Editing a nanobody against a putative methylated DNA-protein cysteine methyltransferase

The target was a putative methylated DNA-protein cysteine methyltransferase from Gammaproteobacteria, possibly a single domain of that protein: MNDSQKIYQVLHSIPKGRLCSYGEVAKLAGLPGKARWVGKLLSQLPADSKLPWFRVINAQGKISFPPGSESHSRQLNHLIEEGSADHQGKILWRECRWC

The starting binder was a nanobody (VHH) of 125 residues: QVQLVESGGGLVQAGGSLRLACIASGRTSILLYYAWFRQAPGKEREFVAAIIWITGVTYYGESVKGRFTISRDNAKNTVYLQMNRLKPEDTAVYFCAAASRPVDNYYDPSNWGFWGQGTQVTVSS

Residues are numbered sequentially along each chain, not by an antibody scheme. All structures and effects on binding came from computation and are at best reasonable estimates, since nothing was measured.

The site lay mainly on two helical stretches of the target, K6 to S13 and E24 to A29, together with the loop residues G30, W98 and C99. The nanobody reached it with all three complementarity-determining regions (CDRs), using L32 and Y33 of CDR1, I52, I54, T55 and V57 of CDR2, and P102 and D104 of CDR3. Each candidate was made from the best design at the time, called the current lead, and compared with it. Edits always refer to the binder.

1. The first candidate combined Y33L in CDR1 with I54S in CDR2. Y33 had rested against target L28, while I54 had touched target V10, S13 and W98 and made a backbone hydrogen bond to Q9. With these edits swapped in, the nanobody ended up a far weaker predicted binder, and the starting design remained the lead. No reliable pose emerged. Both edits shrank side chains that covered nonpolar surface, a plausible cause, although their effects could not be separated.

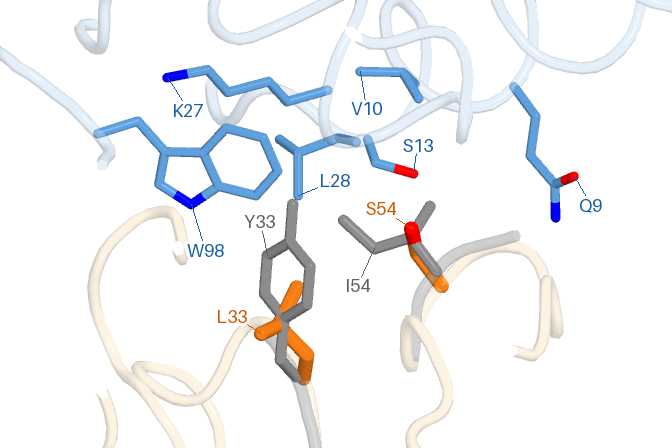
Binder edits I54S and Y33L laid onto the earlier pose, with old side chains gray, new ones orange, and target Q9, V10, S13, K27, L28 and W98 blue. These views use one predicted model apiece and draw its polar contacts as dashes; the text follows the consensus of the predictions, so the two can differ.

2. The edits were Y59R in CDR2 and D104S in CDR3. Y59 had only grazed target G30 and P32, and D104 had formed a salt bridge with target K27. In their presence, predicted binding appeared essentially unaffected, and neither was kept. R59 found no lasting partner, S104 hydrogen-bonded to K27, and binder I54 lost touch with target S13. A neutral polar group could apparently stand in for the charge at 104, at least alongside R59.

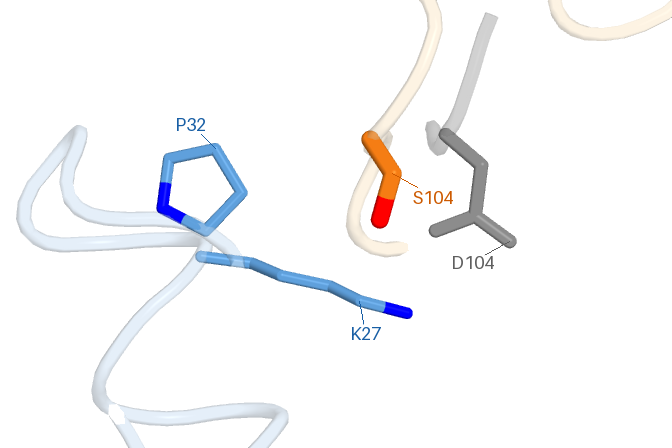
Binder edit D104S with target K27 and P32.

3. This candidate carried V57E in CDR2 and D104L in CDR3. V57 had lain against target K6 and G30, and D104 had been paired with K27. Relative to the current lead, the edits made the modelled interaction much weaker, and both were dropped. The complex could not be placed with confidence. Leucine cannot hydrogen-bond to a lysine as aspartate and serine can, and glutamate brought a charge into a nonpolar contact. Either could have been responsible.

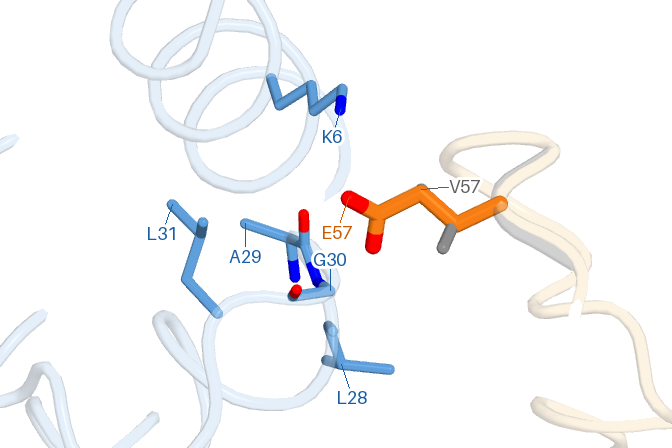
Binder edit V57E laid onto the earlier pose, with target K6, L28, A29, G30 and L31.

4. Y33W was tried alone, replacing the CDR1 tyrosine that met target L28. With it in place, predicted binding was weaker than for the current lead, so tyrosine stayed. The pose was uncertain and gave no contacts to interpret. Tryptophan keeps the aromatic character but is bulkier and lacks the hydroxyl, which suggested that the position needed more than just a ring.

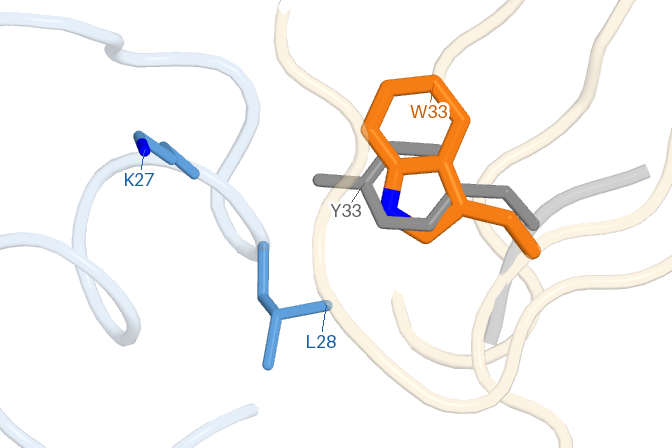
Binder edit Y33W with target K27 and L28.

5. Two CDR1 edits came together, I30R and L32F. I30 had had no stable contact, and L32 had touched target L28. The model indicated improved binding, and this candidate became the lead. F32 kept L28 and also reached target W98 and C99. R30 lay against W98 and hydrogen-bonded to the backbone of R97 and W98, despite approaching the like charge of target R18. Binder P102 lost its contact with C99. The gain probably came from a broader hold on the target's C-terminal loop, but could not be assigned to either edit alone.

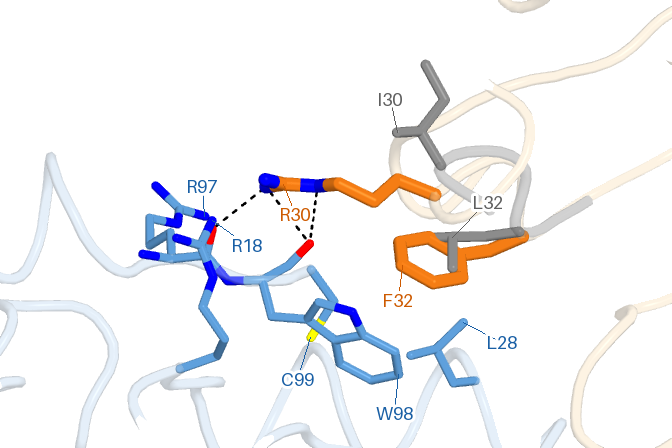
Binder edits L32F and I30R with target R18, L28, R97, W98 and C99.

6. Here F32L was paired with Y33W. F32 had spanned target L28, W98 and C99, while Y33 in this lead both touched L28 and hydrogen-bonded to the backbone of K27. The computation gave far weaker binding, and the lead was unchanged. No dependable pose was found. Tryptophan at 33 had already been unfavorable, and removing the ring at 32 may have added to the loss.

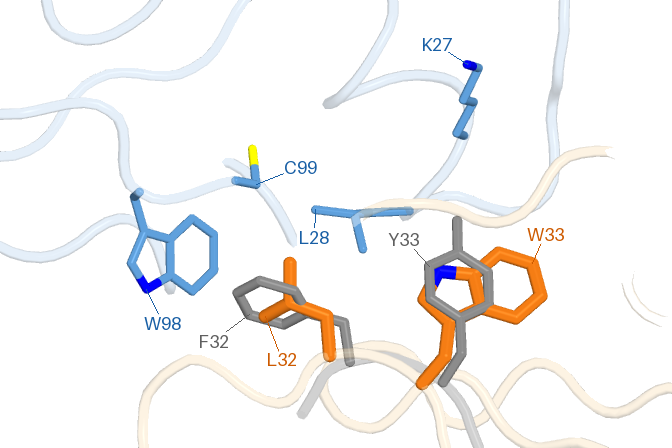
Binder edits F32L and Y33W with target K27, L28, W98 and C99.

7. The next edits were T55V in CDR2 and V103I in CDR3. T55 had touched target K6 and hydrogen-bonded to the backbone of L28, whereas V103 had had no regular partner. Swapping them in gave a stronger predicted binder, which took over as lead. V55 sat against K6 and A29, and I103 stayed clear of the target. Binder P102 regained target C99, while V57 lost G30. Valine has nearly the shape of threonine with a methyl in place of the hydroxyl, so nonpolar contact here may have been worth more than the hydrogen bond.

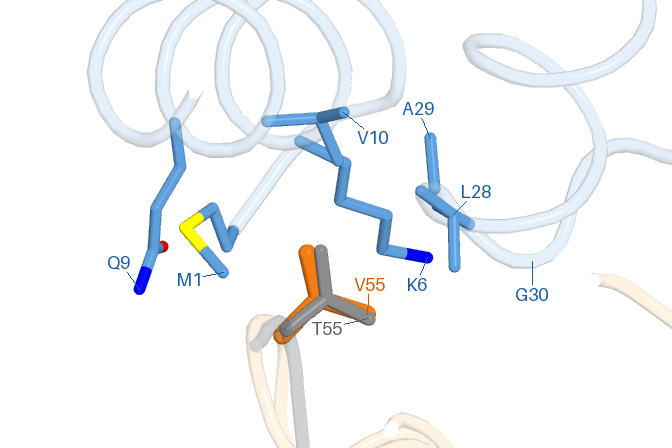
Binder edit T55V with target residues including K6, L28, A29 and G30.

8. I52Y and V57Q both altered CDR2, where I52 had leaned on target L28 and V57 on K6. In their presence, modelled binding appeared greatly diminished, and they were discarded. The prediction did not settle on a trustworthy pose. Each edit replaced a compact hydrophobic side chain with a longer, more polar one, so crowding or poorly satisfied polar groups were possible causes.

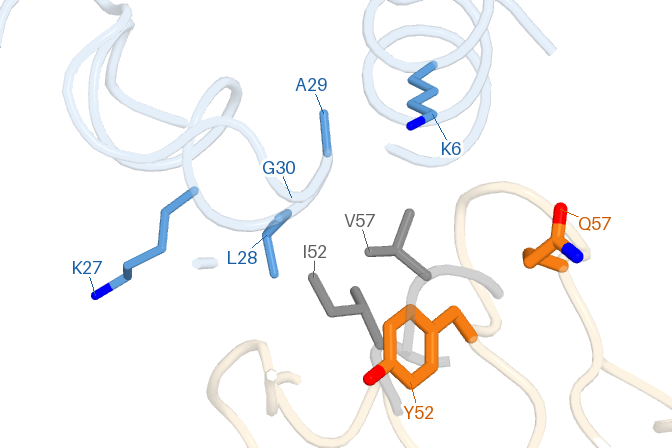
Binder edits I52Y and V57Q with target K6, K27, L28, A29 and G30.

9. Y107H changed a CDR3 residue that had made no sustained contact with the target. Relative to the current lead, it made the predicted interaction neither stronger nor weaker, and it was not retained. Histidine also stayed out of contact, consistent with a position outside the interface.

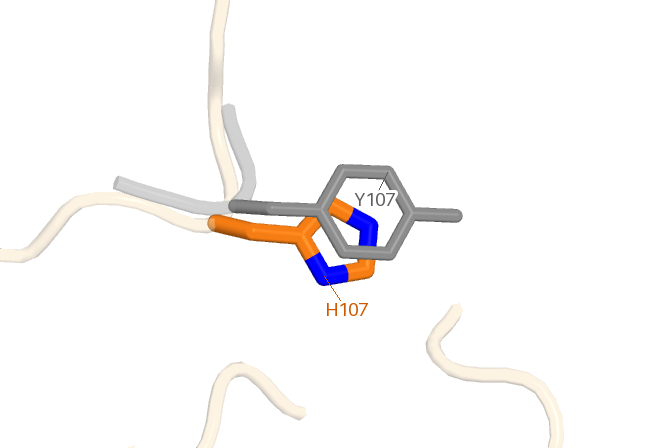
Binder edit Y107H, with no target residue close enough to be drawn.

10. I103V restored the original residue at a CDR3 position where isoleucine had had no stable partner. With valine in place, computed binding was about the same as for the current lead, which kept I103. V103 likewise stayed off the target, although binder P102 lost C99 and binder R101 came near the like charge of target R97. This reversal separated the edits of candidate 7 and pointed to T55V as the source of that gain.

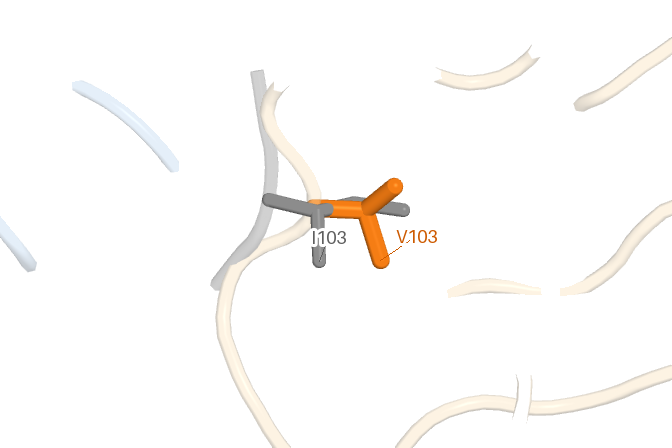
Binder edit I103V, with no target residue close enough to be drawn.

11. This candidate joined I52H in CDR2 to P102W in CDR3. I52 had touched target L28, and P102 had nestled among E24, K27, L28 and C99. The model returned severely impaired binding, and neither edit was carried forward. The pose was too uncertain to read. A polar ring beside L28 and a very large ring in the space of a proline were both plausible misfits.

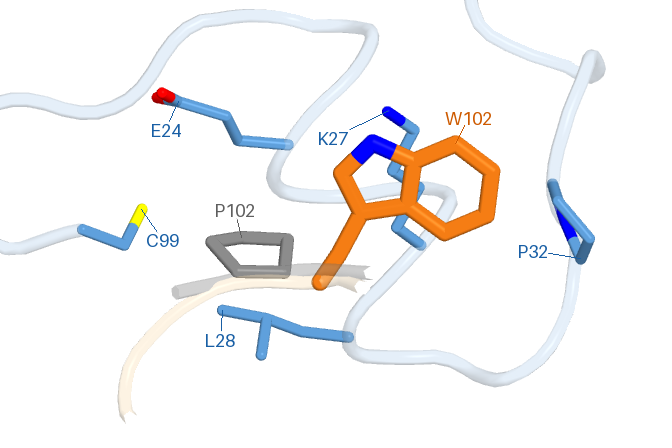
Binder edit P102W laid onto the earlier pose, with target E24, K27, L28, P32 and C99.

12. F32L was next combined with P102Y. F32 had covered target L28, W98 and C99, and P102 had shared L28 and C99 while also meeting E24 and K27. Computed binding was much weaker, so the lead stood. L32 kept the partners of phenylalanine, but Y102 retained only K27. Binder R30 also moved away from target R18 and lost its hydrogen bonds to the R97 and W98 backbone. The contacts suggested that tyrosine did not fit at 102, though F32L may have contributed.

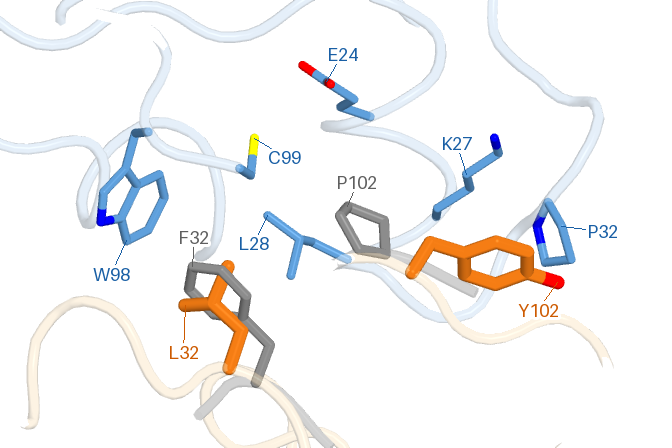
Binder edits F32L and P102Y with target E24, K27, L28, P32, W98 and C99.

13. P102I was tested alone, replacing the proline that touched target E24, K27, L28 and C99. With isoleucine swapped in, the nanobody ended up a stronger predicted binder and became the new lead. I102 kept K27, L28 and C99 but not E24, and binder Y33 lost its hydrogen bond to the K27 backbone. These losses did not explain the gain. A branched aliphatic side chain may simply have filled the nonpolar space better.

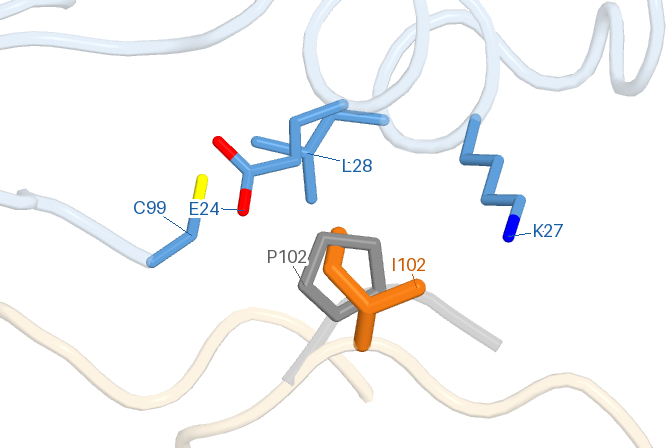
Binder edit P102I with target E24, K27, L28 and C99.

14. I54V shortened a CDR2 side chain. I54 had contacted target Q9, V10, S13 and W98 and made a backbone hydrogen bond to Q9. In the presence of valine, predicted binding appeared unaffected, and isoleucine was retained. V54 touched only Q9 and S13, without the hydrogen bond. The longer reach was apparently dispensable when the residue remained branched and hydrophobic.

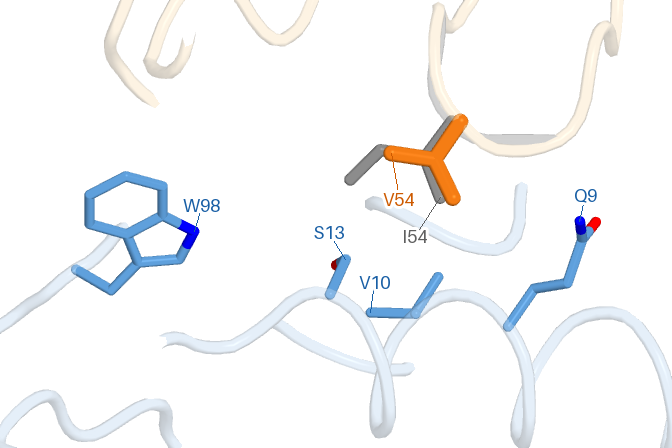
Binder edit I54V with target Q9, V10, S13 and W98.

15. I102F replaced the CDR3 isoleucine lying against target K27, L28 and C99. Relative to the current lead, it made the modelled interaction far weaker and was rejected. F102 touched K27 and target P32 but left L28 and C99, and binder D104 lost its salt bridge to K27. The ring probably could not fit where isoleucine had, and so shifted the loop. This agreed with the candidates carrying tryptophan or tyrosine here.

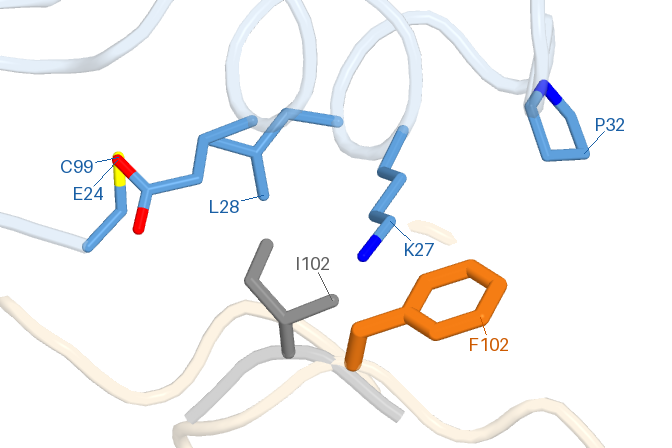
Binder edit I102F with target E24, K27, L28, P32 and C99.

16. I54V was paired with G113N in CDR3. I54 had met target Q9, V10, S13 and W98, while G113 had had no lasting contact. With both edits in place, predicted binding was about the same as for the current lead, and neither was adopted. V54 again touched only Q9 and S13, and N113 found no partner, so the added edit seemed to contribute nothing.

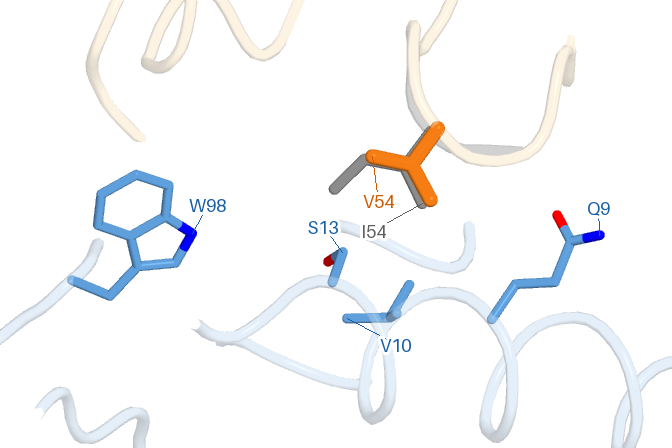
Binder edit I54V with target Q9, V10, S13 and W98.

17. T58A altered a CDR2 residue that had made no regular contact with the target. The model indicated unaltered binding, and threonine was kept. A58 made no contact either, suggesting that this side chain mattered little despite lying next to V57.

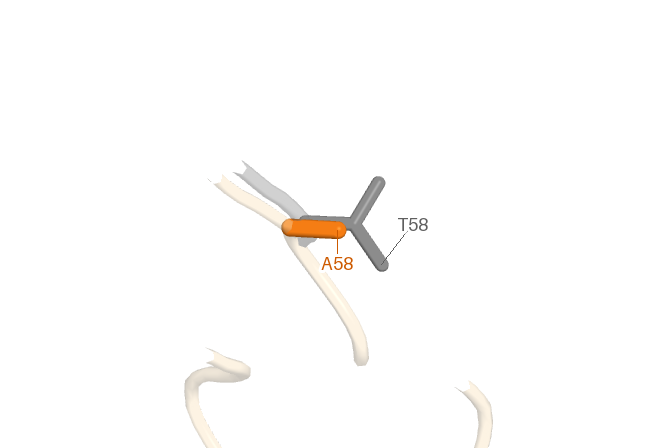
Binder edit T58A, with no target residue close enough to be drawn.

18. T58A was combined with Y106F in CDR3, neither original residue having engaged the target consistently. Computed binding was essentially unchanged, as was the lead. Both new side chains stayed off the target. Binder Y33 lost its contact with target L28, an indirect change with no evident cost.

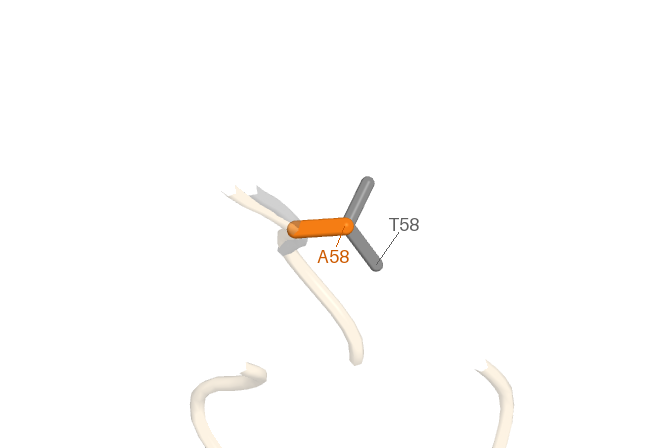
Binder edit T58A, with no target residue near enough to show.

19. T58A was tried with N105D in CDR3, where asparagine, like T58, had had no stable partner. Swapping them in left the nanobody predicted to bind much like the current lead, and they were not kept. Neither new residue engaged the target, so the added negative charge presumably had nothing to pair with.

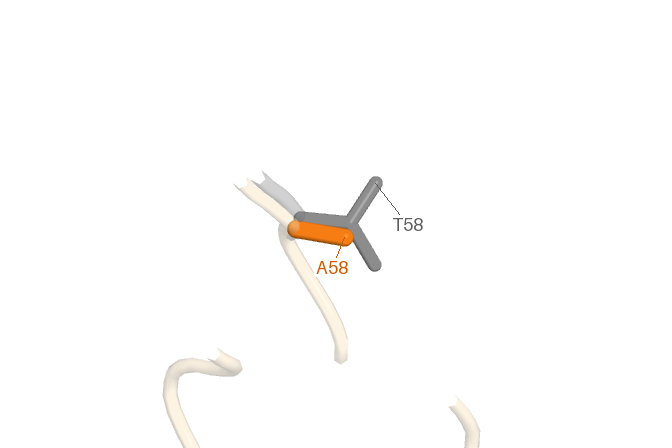
Binder edit T58A, with no target residue in drawing range.

The best design overall was candidate 13, which carried I30R, L32F, T55V, P102I and V103I. It had a confidently modelled interface and was predicted to bind far better than the starting design. Its sequence was: QVQLVESGGGLVQAGGSLRLACIASGRTSRLFYYAWFRQAPGKEREFVAAIIWIVGVTYYGESVKGRFTISRDNAKNTVYLQMNRLKPEDTAVYFCAAASRIIDNYYDPSNWGFWGQGTQVTVSS

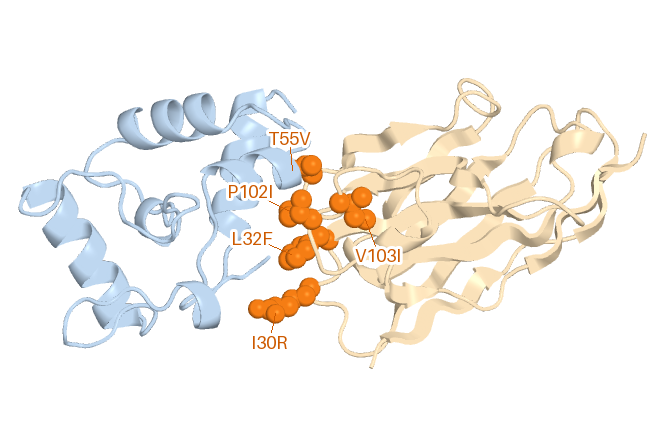
The whole final complex, with the target pale blue, the binder pale orange and the side chains that differ from the start as orange spheres.

For this target, the predictions favored a largely nonpolar surface centred on target L28, which was surrounded by binder F32, Y33, I52 and I102. Position 102 did best with a branched aliphatic side chain, and tyrosine was preferred to tryptophan at 33. Phenylalanine at 32 and arginine at 30, favored as a pair, extended the hold to target R97, W98 and C99. Along target K6 to S13, the predictions favored compact hydrophobic residues: isoleucine or valine at 54, valine over threonine at 55, and the original valine at 57. Position 104 appeared to suit a polar partner for target K27, either aspartate or serine.

The clearest things to avoid were aromatic rings at 102 and tryptophan at 33. Polar replacements at 52, 54 and 57, and leucine at 33 or 104, also accompanied large predicted losses, though only in combination with other edits. The changes tried at 58, 59, 103, 105, 106, 107 and 113, which had little or no contact with the target, offered no predicted benefit.